The starting design is an antibody Fv modelled against an acetyltransferase from Catenulispora.

Target: MSDVASGEVTVVDNKERHQYEAHLDGALAGVLTYTVRDGVAVLPHTGVQPRYEGRGIGGRLAKAALDDARAQDLKVAPWCPFIAAYIEKNPEYADLVVAD

Starting design: VH: EVKLHQSGAELVNPGASVKISCKAPGYTSDDEILEWVKQRPGHGLEWIGEIFLSIGRKNYNEKFKDKATFTADTSSNTAYMQLSSLTSDDSAVYYCAKYDFYYWGQGTTVTVSS VL: DIELTQSPSSMYASLGERVTITCKASQDINSLINWFQQKPGKSPKTLIYHTDDLMDGVPSRFSGSGSGQDYSLIISSLEFEDMGIYYCLQYFKRPLTFGGGTKLELK

Structure prediction before any mutation:
Amino acid sequence: MSDVASGEVTVVDNKERHQYEAHLDGALAGVLTYTVRDGVAVLPHTGVQPRYEGRGIGGRLAKAALDDARAQDLKVAPWCPFIAAYIEKNPEYADLVVAD
Amino acid sequence: EVKLHQSGAELVNPGASVKISCKAPGYTSDDEILEWVKQRPGHGLEWIGEIFLSIGRKNYNEKFKDKATFTADTSSNTAYMQLSSLTSDDSAVYYCAKYDFYYWGQGTTVTVSS
Amino acid sequence: DIELTQSPSSMYASLGERVTITCKASQDINSLINWFQQKPGKSPKTLIYHTDDLMDGVPSRFSGSGSGQDYSLIISSLEFEDMGIYYCLQYFKRPLTFGGGTKLELK
Repeated sequence: MSDVASGEVTVVDNKERHQYEAHLDGALAGVLTYTVRDGVAVLPHTGVQPRYEGRGIGGRLAKAALDDARAQDLKVAPWCPFIAAYIEKNPEYADLVVAD
Repeated sequence: EVKLHQSGAELVNPGASVKISCKAPGYTSDDEILEWVKQRPGHGLEWIGEIFLSIGRKNYNEKFKDKATFTADTSSNTAYMQLSSLTSDDSAVYYCAKYDFYYWGQGTTVTVSS
Repeated sequence: DIELTQSPSSMYASLGERVTITCKASQDINSLINWFQQKPGKSPKTLIYHTDDLMDGVPSRFSGSGSGQDYSLIISSLEFEDMGIYYCLQYFKRPLTFGGGTKLELK
């Protein structure tokens, strides 16, 4: 039973596991997985642990992944329904979405 | 602590429809996905599809797109799955699940008389 | 659709025995696989998510491993309470698909 964290979330790119990780006071709170192929970042899954739901962690992961894709000149394939919905709500990322 | 509460068992006639409910706790993020799963003896577990409770976005397994219809009532945090044109193949236990299947409902048994 | 082939479909094992259940995917699923246990009359219970992450309250004798197309659930020392049916699930690509199940019975 750890105390509730201060609300500060850090997002890191775990290149070994091919996922972005959200950490809240050192505890893993959520992940966004990826596979990069031919200039496209396929984003198949976003998962936030139940005890950390309601804190915007999924959105923080999505933002980090999409901003990084833009910085790396990658397109994205939002196979994960959460990321697809996030892009729908944040159309500044629409230009990243690969057709097909 | 998180409980998914499904409606009770159903005995129905062939050709009829049935509507199964799944009541989830309140939302913890902007988009929450509720999964629907079918289980028949000898056929294991089959993913029927999913619905985003807050926005109503739906993904159906192609096998079930003409069988199942998902709806939700966000004011009561209740999701529904309607099964239509029932046959004996639809006799099964149906589950809802949430948080990447971390929590499962207790199951709803549907029996199609024949 | 991504097919998951579980092996074996059923098995008998003795108390204290190491048990290995495999799940082979028809394509690379990038470690996006969960494992479930189901006892008669009960809902499935998630044991392991994301290949090897143990759910809270699941005994440490359970573990998972694998990558690419090949994944395993391991019970290091079988206990009586471990009898039931085990399923794998991939969530790399829609539609989500389950393995056919492995029934584990006491020898």

Every gain, loss or tie below, like every structure, is computed rather than measured. Numbering is sequential along each chain. Binder residues carry a chain label, and unlabelled residues are the target's.

The heavy chain lies against the loop holding P50 and E53 and the helix running from P81 to K89. The light chain covers T33, P44, H45 and W79 and reaches R17. Each mutant is compared with the template, the best design so far.

## Mutant 1

Light-chain L32 rests on T33, P44 and H45, and light-chain K93 on W79. Do light-chain L32N and K93R tighten or loosen the complex?

Prediction: They loosen it. No reliable pose emerges. Polar asparagine may be a poor substitute for leucine's hydrophobic packing, though this pair cannot isolate it.

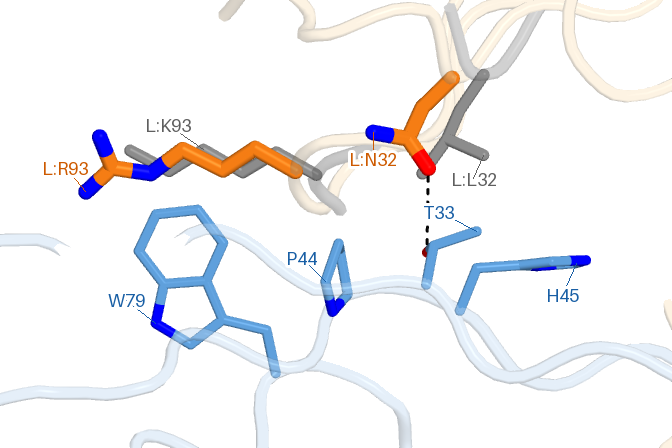
Light-chain L32N and K93R by T33, P44, H45 and W79, with old side chains gray, new ones orange and target residues blue. Here and below, any dashes link polar atoms that lie close in one sampled model; the description keeps to bonds found in a majority of the models.

## Mutant 2

Heavy-chain Y99 lies against P50 and E53. Could heavy-chain Y99F, with L32S at the light-chain position just tested, give a tighter hold?

Prediction: No, a far looser one, with no dependable pose. Losing the leucine may again matter, as may losing tyrosine's hydroxyl.

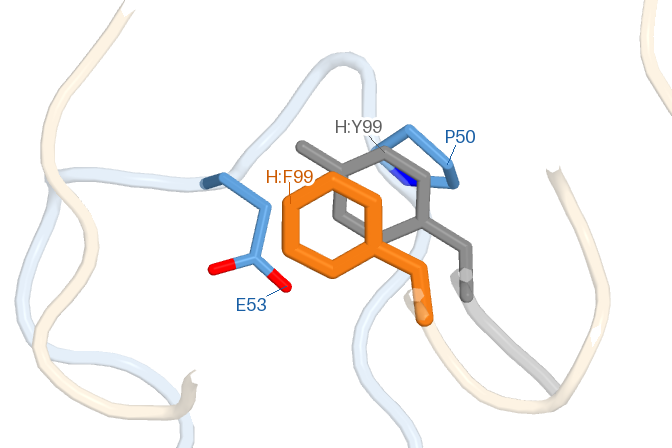
Heavy-chain Y99F beside P50 and E53.

## Mutant 3

Heavy-chain F52 packs against P81 and F82, while light-chain N30 grazes Y34 and T35. Are heavy-chain F52N and light-chain N30R a gain-of-affinity pair?

Prediction: Yes, affinity improves, and this becomes the template. The asparagine only brushes A85, and the arginine sits near like-charged R37. The benefit may lie elsewhere: heavy-chain D30 gains contact with V48 and a hydrogen bond to the G58 backbone, and heavy-chain E32 pairs with K89. Removing the ring perhaps lets the binder reseat, although heavy-chain Y103 leaves P50.

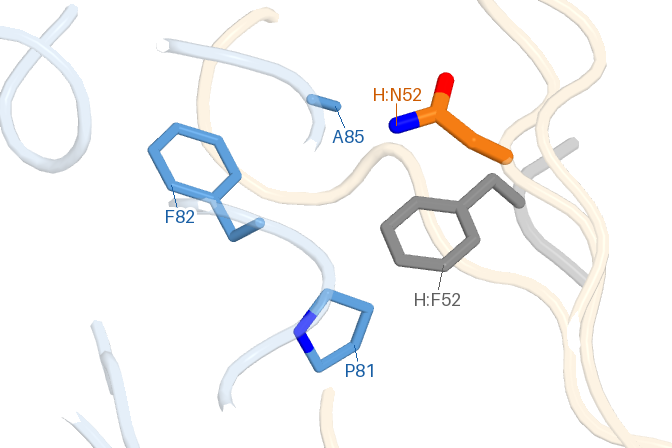
Heavy-chain F52N with P81, F82 and A85.

## Mutant 4

Heavy-chain S54 skims K89, and heavy-chain R57 forms a salt bridge with E88. Are heavy-chain S54W and R57L an upgrade for binding?

Prediction: No, a large downgrade, leaving the pose uncertain. Leucine cannot keep the salt bridge, and two hydrophobic groups probably suit this charged helix end poorly.

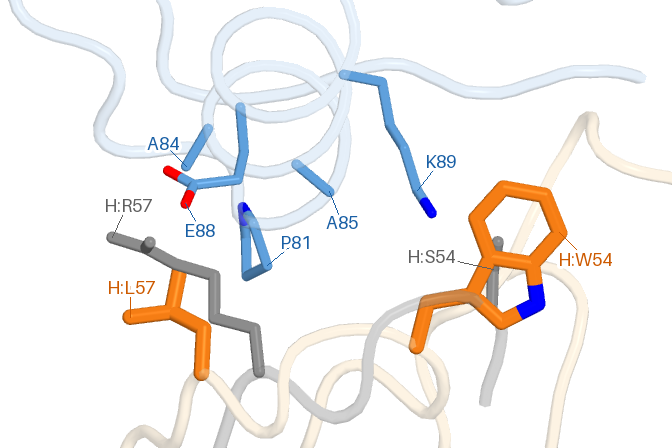
Heavy-chain R57L and S54W near A85, E88 and K89.

## Mutant 5

Heavy-chain E32 pairs with K89, and heavy-chain I55 leans on A85, E88 and K89. Do heavy-chain E32K and I55V tighten or loosen the complex?

Prediction: They loosen it greatly, and the model finds no convincing pose. The charge reversal likely turns attraction into repulsion, while valine offers less packing surface.

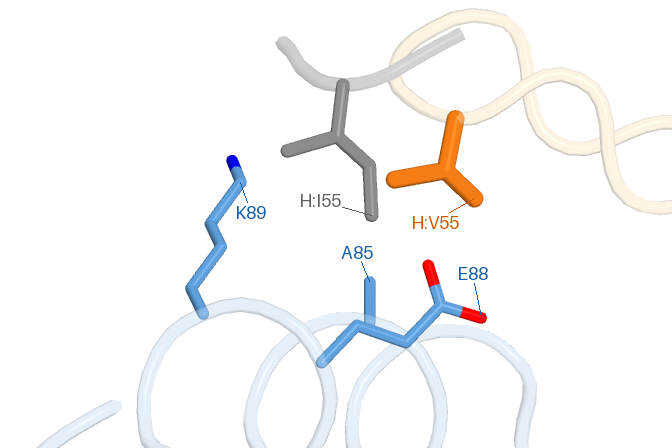
Heavy-chain I55V facing A85, E88 and K89.

## Mutant 6

Heavy-chain Y99 covers P50 and E53, whereas light-chain D53 has no steady target contact. Could heavy-chain Y99N and light-chain D53L give a tighter hold?

Prediction: Yes, and both enter the template. The asparagine hydrogen-bonds to E53, while the leucine finds no lasting partner. Heavy-chain T28 and Y103 pack against E53 and P50 respectively, though heavy-chain D31 now nears like-charged E53. A compact hydrogen-bond donor plausibly suits this spot, but neither change is tested alone.

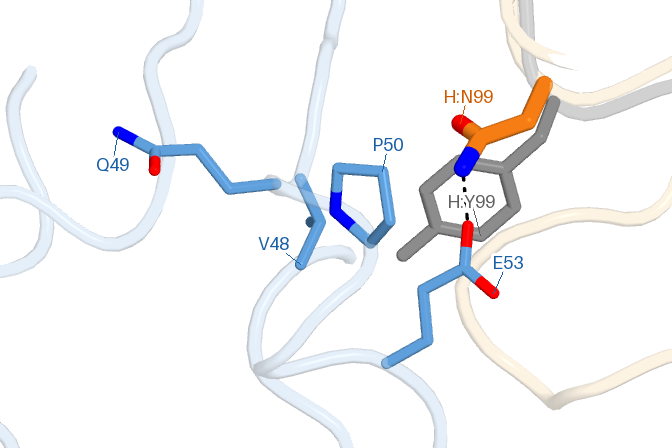
Heavy-chain Y99N among V48, Q49, P50 and E53.

## Mutant 7

Heavy-chain D30 now nestles against V48, G56 and I57, hydrogen-bonding to the backbone from G54 through G58. Heavy-chain I55 sits on A85, E88 and K89. Are heavy-chain D30L and I55L a gain-of-affinity pair?

Prediction: No, affinity falls sharply. Heavy-chain L30 merely grazes K89, heavy-chain L55 keeps A85 and K89 but loses E88, and heavy-chain E32 loses its salt bridge. Backbone NH groups where a glycine-rich loop enters a helix welcome a carboxylate, so losing that anchor is the likeliest cause.

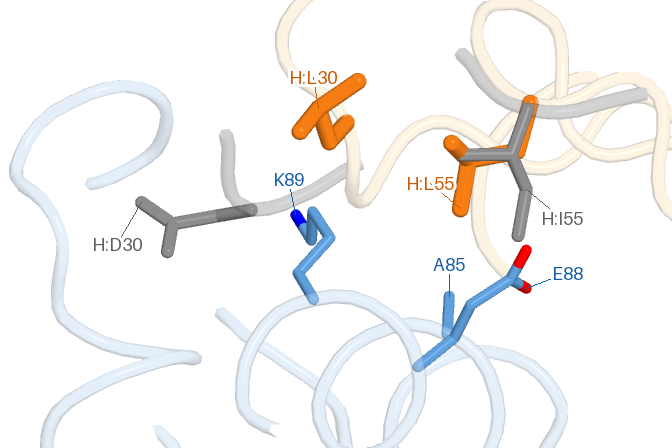
Heavy-chain D30L and I55L with A85, E88 and K89, the old binder laid onto the new pose.

## Mutant 8

Heavy-chain D30 grips the G54–G58 backbone, and heavy-chain S54 hardly reaches K89. Are heavy-chain D30E and S54D an upgrade?

Prediction: No, a sideways move, so the template stays. The glutamate keeps most backbone bonds but loses the one to R55, along with packing on V48 and I57. The new aspartate forms a salt bridge with K89, possibly offsetting those losses.

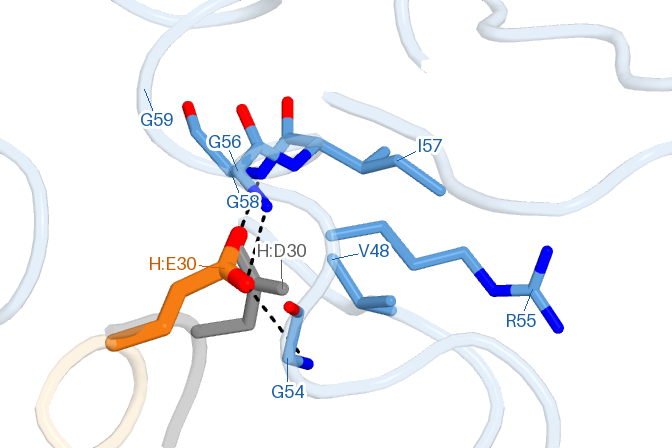
Heavy-chain D30E at V48 and the G54–G59 stretch.

## Mutant 9

Heavy-chain D31 sits near like-charged E53, and heavy-chain Y103 rests on P50. Do heavy-chain D31G and Y103K tighten or loosen the complex?

Prediction: They loosen it severely, with no trustworthy pose. Any relief from repulsion may be outweighed by glycine making the anchoring loop floppier, or by losing the aromatic ring.

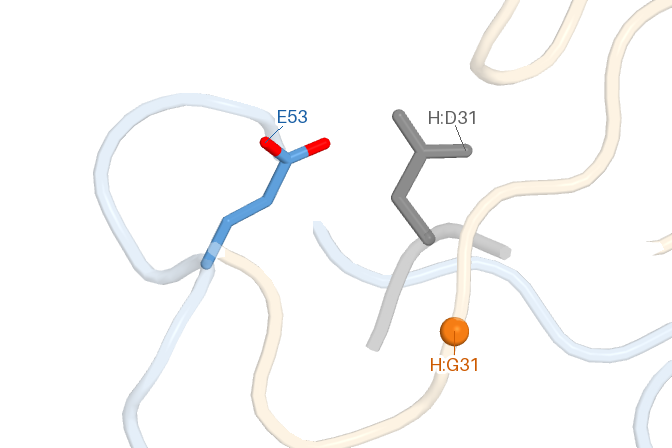
Heavy-chain D31G near E53, the mutant laid onto the earlier design's pose.

## Mutant 10

Heavy-chain S54 lightly touches K89, as light-chain R30 does H18 and T35. Could heavy-chain S54D and light-chain R30Q give a tighter hold?

Prediction: Yes, and the template takes both. The aspartate again pairs with K89, and the glutamine hydrogen-bonds to T35. Two glancing contacts become specific polar ones, which probably outweighs heavy-chain Y103 slipping off P50.

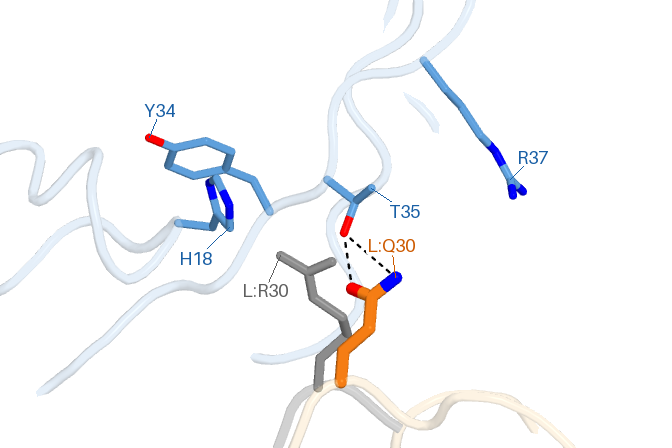
Light-chain R30Q with H18, Y34, T35 and R37.

## Mutant 11

Heavy-chain D100 brushes H45, T46 and G47, while light-chain S31 has no steady contact. Are heavy-chain D100S and light-chain S31Y a gain-of-affinity pair?

Prediction: No, affinity is about unchanged, and neither is kept. The serine grazes H45 and T46, and the tyrosine stays unengaged. Heavy-chain N99 gains a bond to the V48 backbone and heavy-chain Y103 returns to P50, without evident benefit.

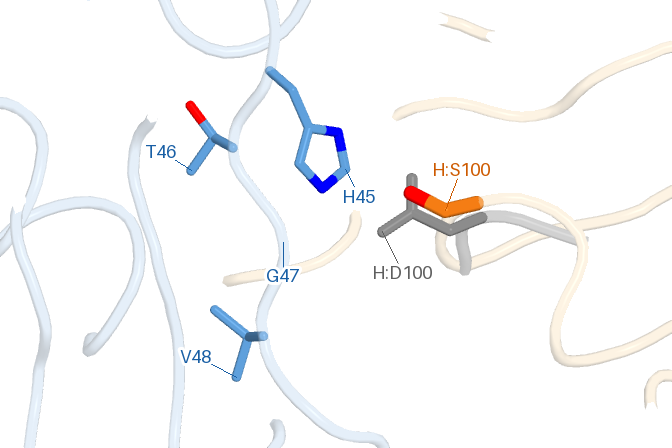
Heavy-chain D100S alongside H45, T46, G47 and V48.

## Mutant 12

Heavy-chain D30 holds the glycine-rich loop, and light-chain S31 has no regular partner. Are heavy-chain D30E and light-chain S31Y an upgrade?

Prediction: No, a downgrade. Neither new residue makes steady contact. The tyrosine was tolerated in mutant 11, so suspicion falls on the longer glutamate.

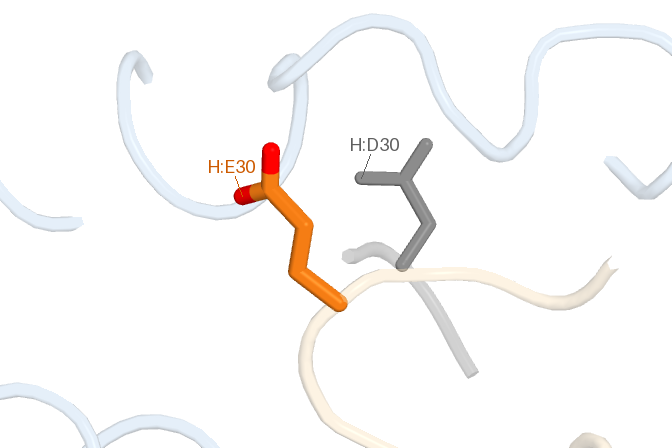
Heavy-chain D30E, the old binder laid onto the new pose, with no target residue close enough to draw.

## Mutant 13

Heavy-chain D30 bonds along G54–G58, and heavy-chain D100 skirts H45 to G47. Do heavy-chain D30E and D100S tighten or loosen the complex?

Prediction: They loosen it. The glutamate touches G56 and F82 but bonds only to the G56 and I57 backbone, and the serine just grazes H45. Glutamate's extra carbon again seems to fit the loop less well.

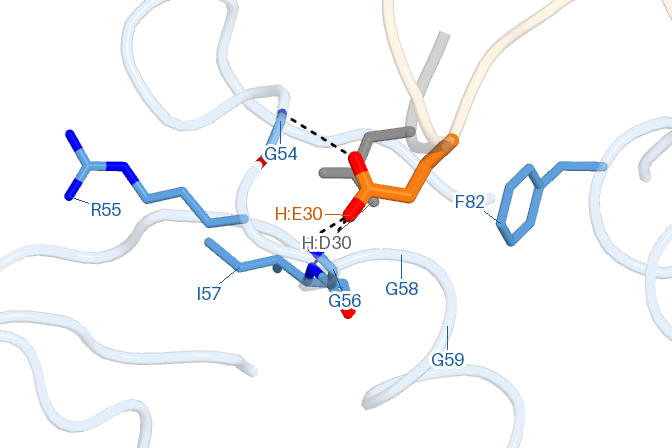
Heavy-chain D30E with G54–G59 and F82.

## Mutant 14

Heavy-chain E50 lies against P81, and light-chain H50 skims Q19, V31 and T33. Could heavy-chain E50P and light-chain H50R give a tighter hold?

Prediction: No, a much looser one. The proline still meets P81, and the arginine bonds to Q19 but approaches positive R17. Heavy-chain D30 loses V48, I57 and its G58 bond. Repulsion or proline's backbone constraint may be unseating that anchor.

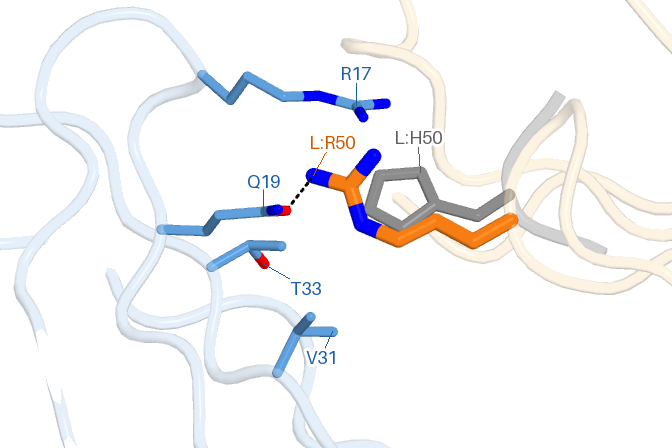
Light-chain H50R with R17, Q19, V31 and T33.

## Mutant 15

Light-chain S31 lacks steady contact, and light-chain K93 lies on W79. Are light-chain S31Y and K93R a gain-of-affinity pair?

Prediction: No, affinity is similar, and the template stands. The tyrosine remains unengaged, while arginine packs against W79 as lysine does. That tolerance suggests light-chain L32N drove the loss in mutant 1, albeit on an earlier template.

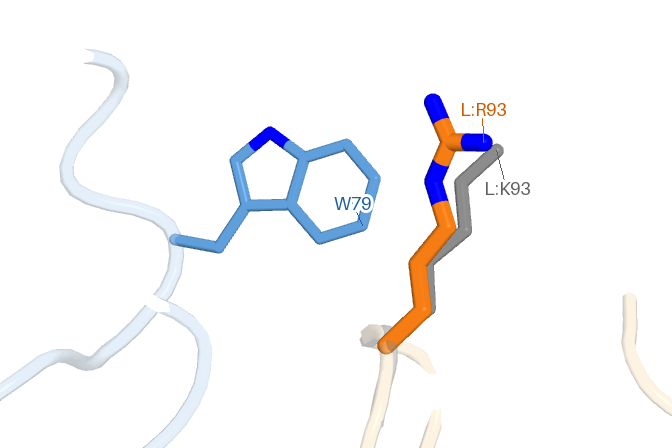
Light-chain K93R against W79.

## The final design

Mutant 10 is the best overall, predicted to bind far better than the start, with a confidently modelled interface. It carries heavy-chain F52N, S54D and Y99N, and light-chain N30Q (by way of arginine) and D53L.

Final design: VH: EVKLHQSGAELVNPGASVKISCKAPGYTSDDEILEWVKQRPGHGLEWIGEINLDIGRKNYNEKFKDKATFTADTSSNTAYMQLSSLTSDDSAVYYCAKNDFYYWGQGTTVTVSS VL: DIELTQSPSSMYASLGERVTITCKASQDIQSLINWFQQKPGKSPKTLIYHTDLLMDGVPSRFSGSGSGQDYSLIISSLEFEDMGIYYCLQYFKRPLTFGGGTKLELK

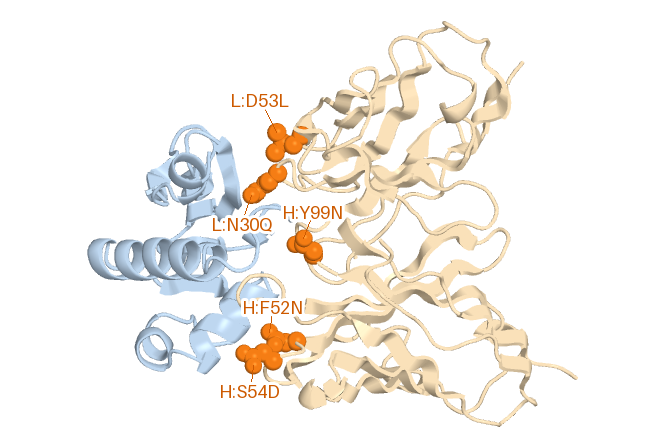
The final complex, target pale blue and binder pale orange, with side chains that differ from the start as orange spheres.

## What the target wants

The predictions favor a short carboxylate, heavy-chain D30, in the G54–G58 backbone pocket. On the nearby helix they favor acidic heavy-chain E32 and D54 around K89, with hydrophobic heavy-chain I55 against A85. Neutral amides appear to suit E53 and T35, through heavy-chain N99 and light-chain Q30.

Packing completes the modelled interface: heavy-chain Y102 on P50, and light-chain L32, Y91 and F92 across P44, H45 and W79. Light-chain position 93 accepts lysine or arginine.

Since changes came in pairs, individual blame is inferred. Even so, the predictions argue against lengthening or neutralizing heavy-chain D30, making light-chain L32 polar, removing the heavy-chain R57 salt bridge to E88, and placing positive charge beside K89 or R17.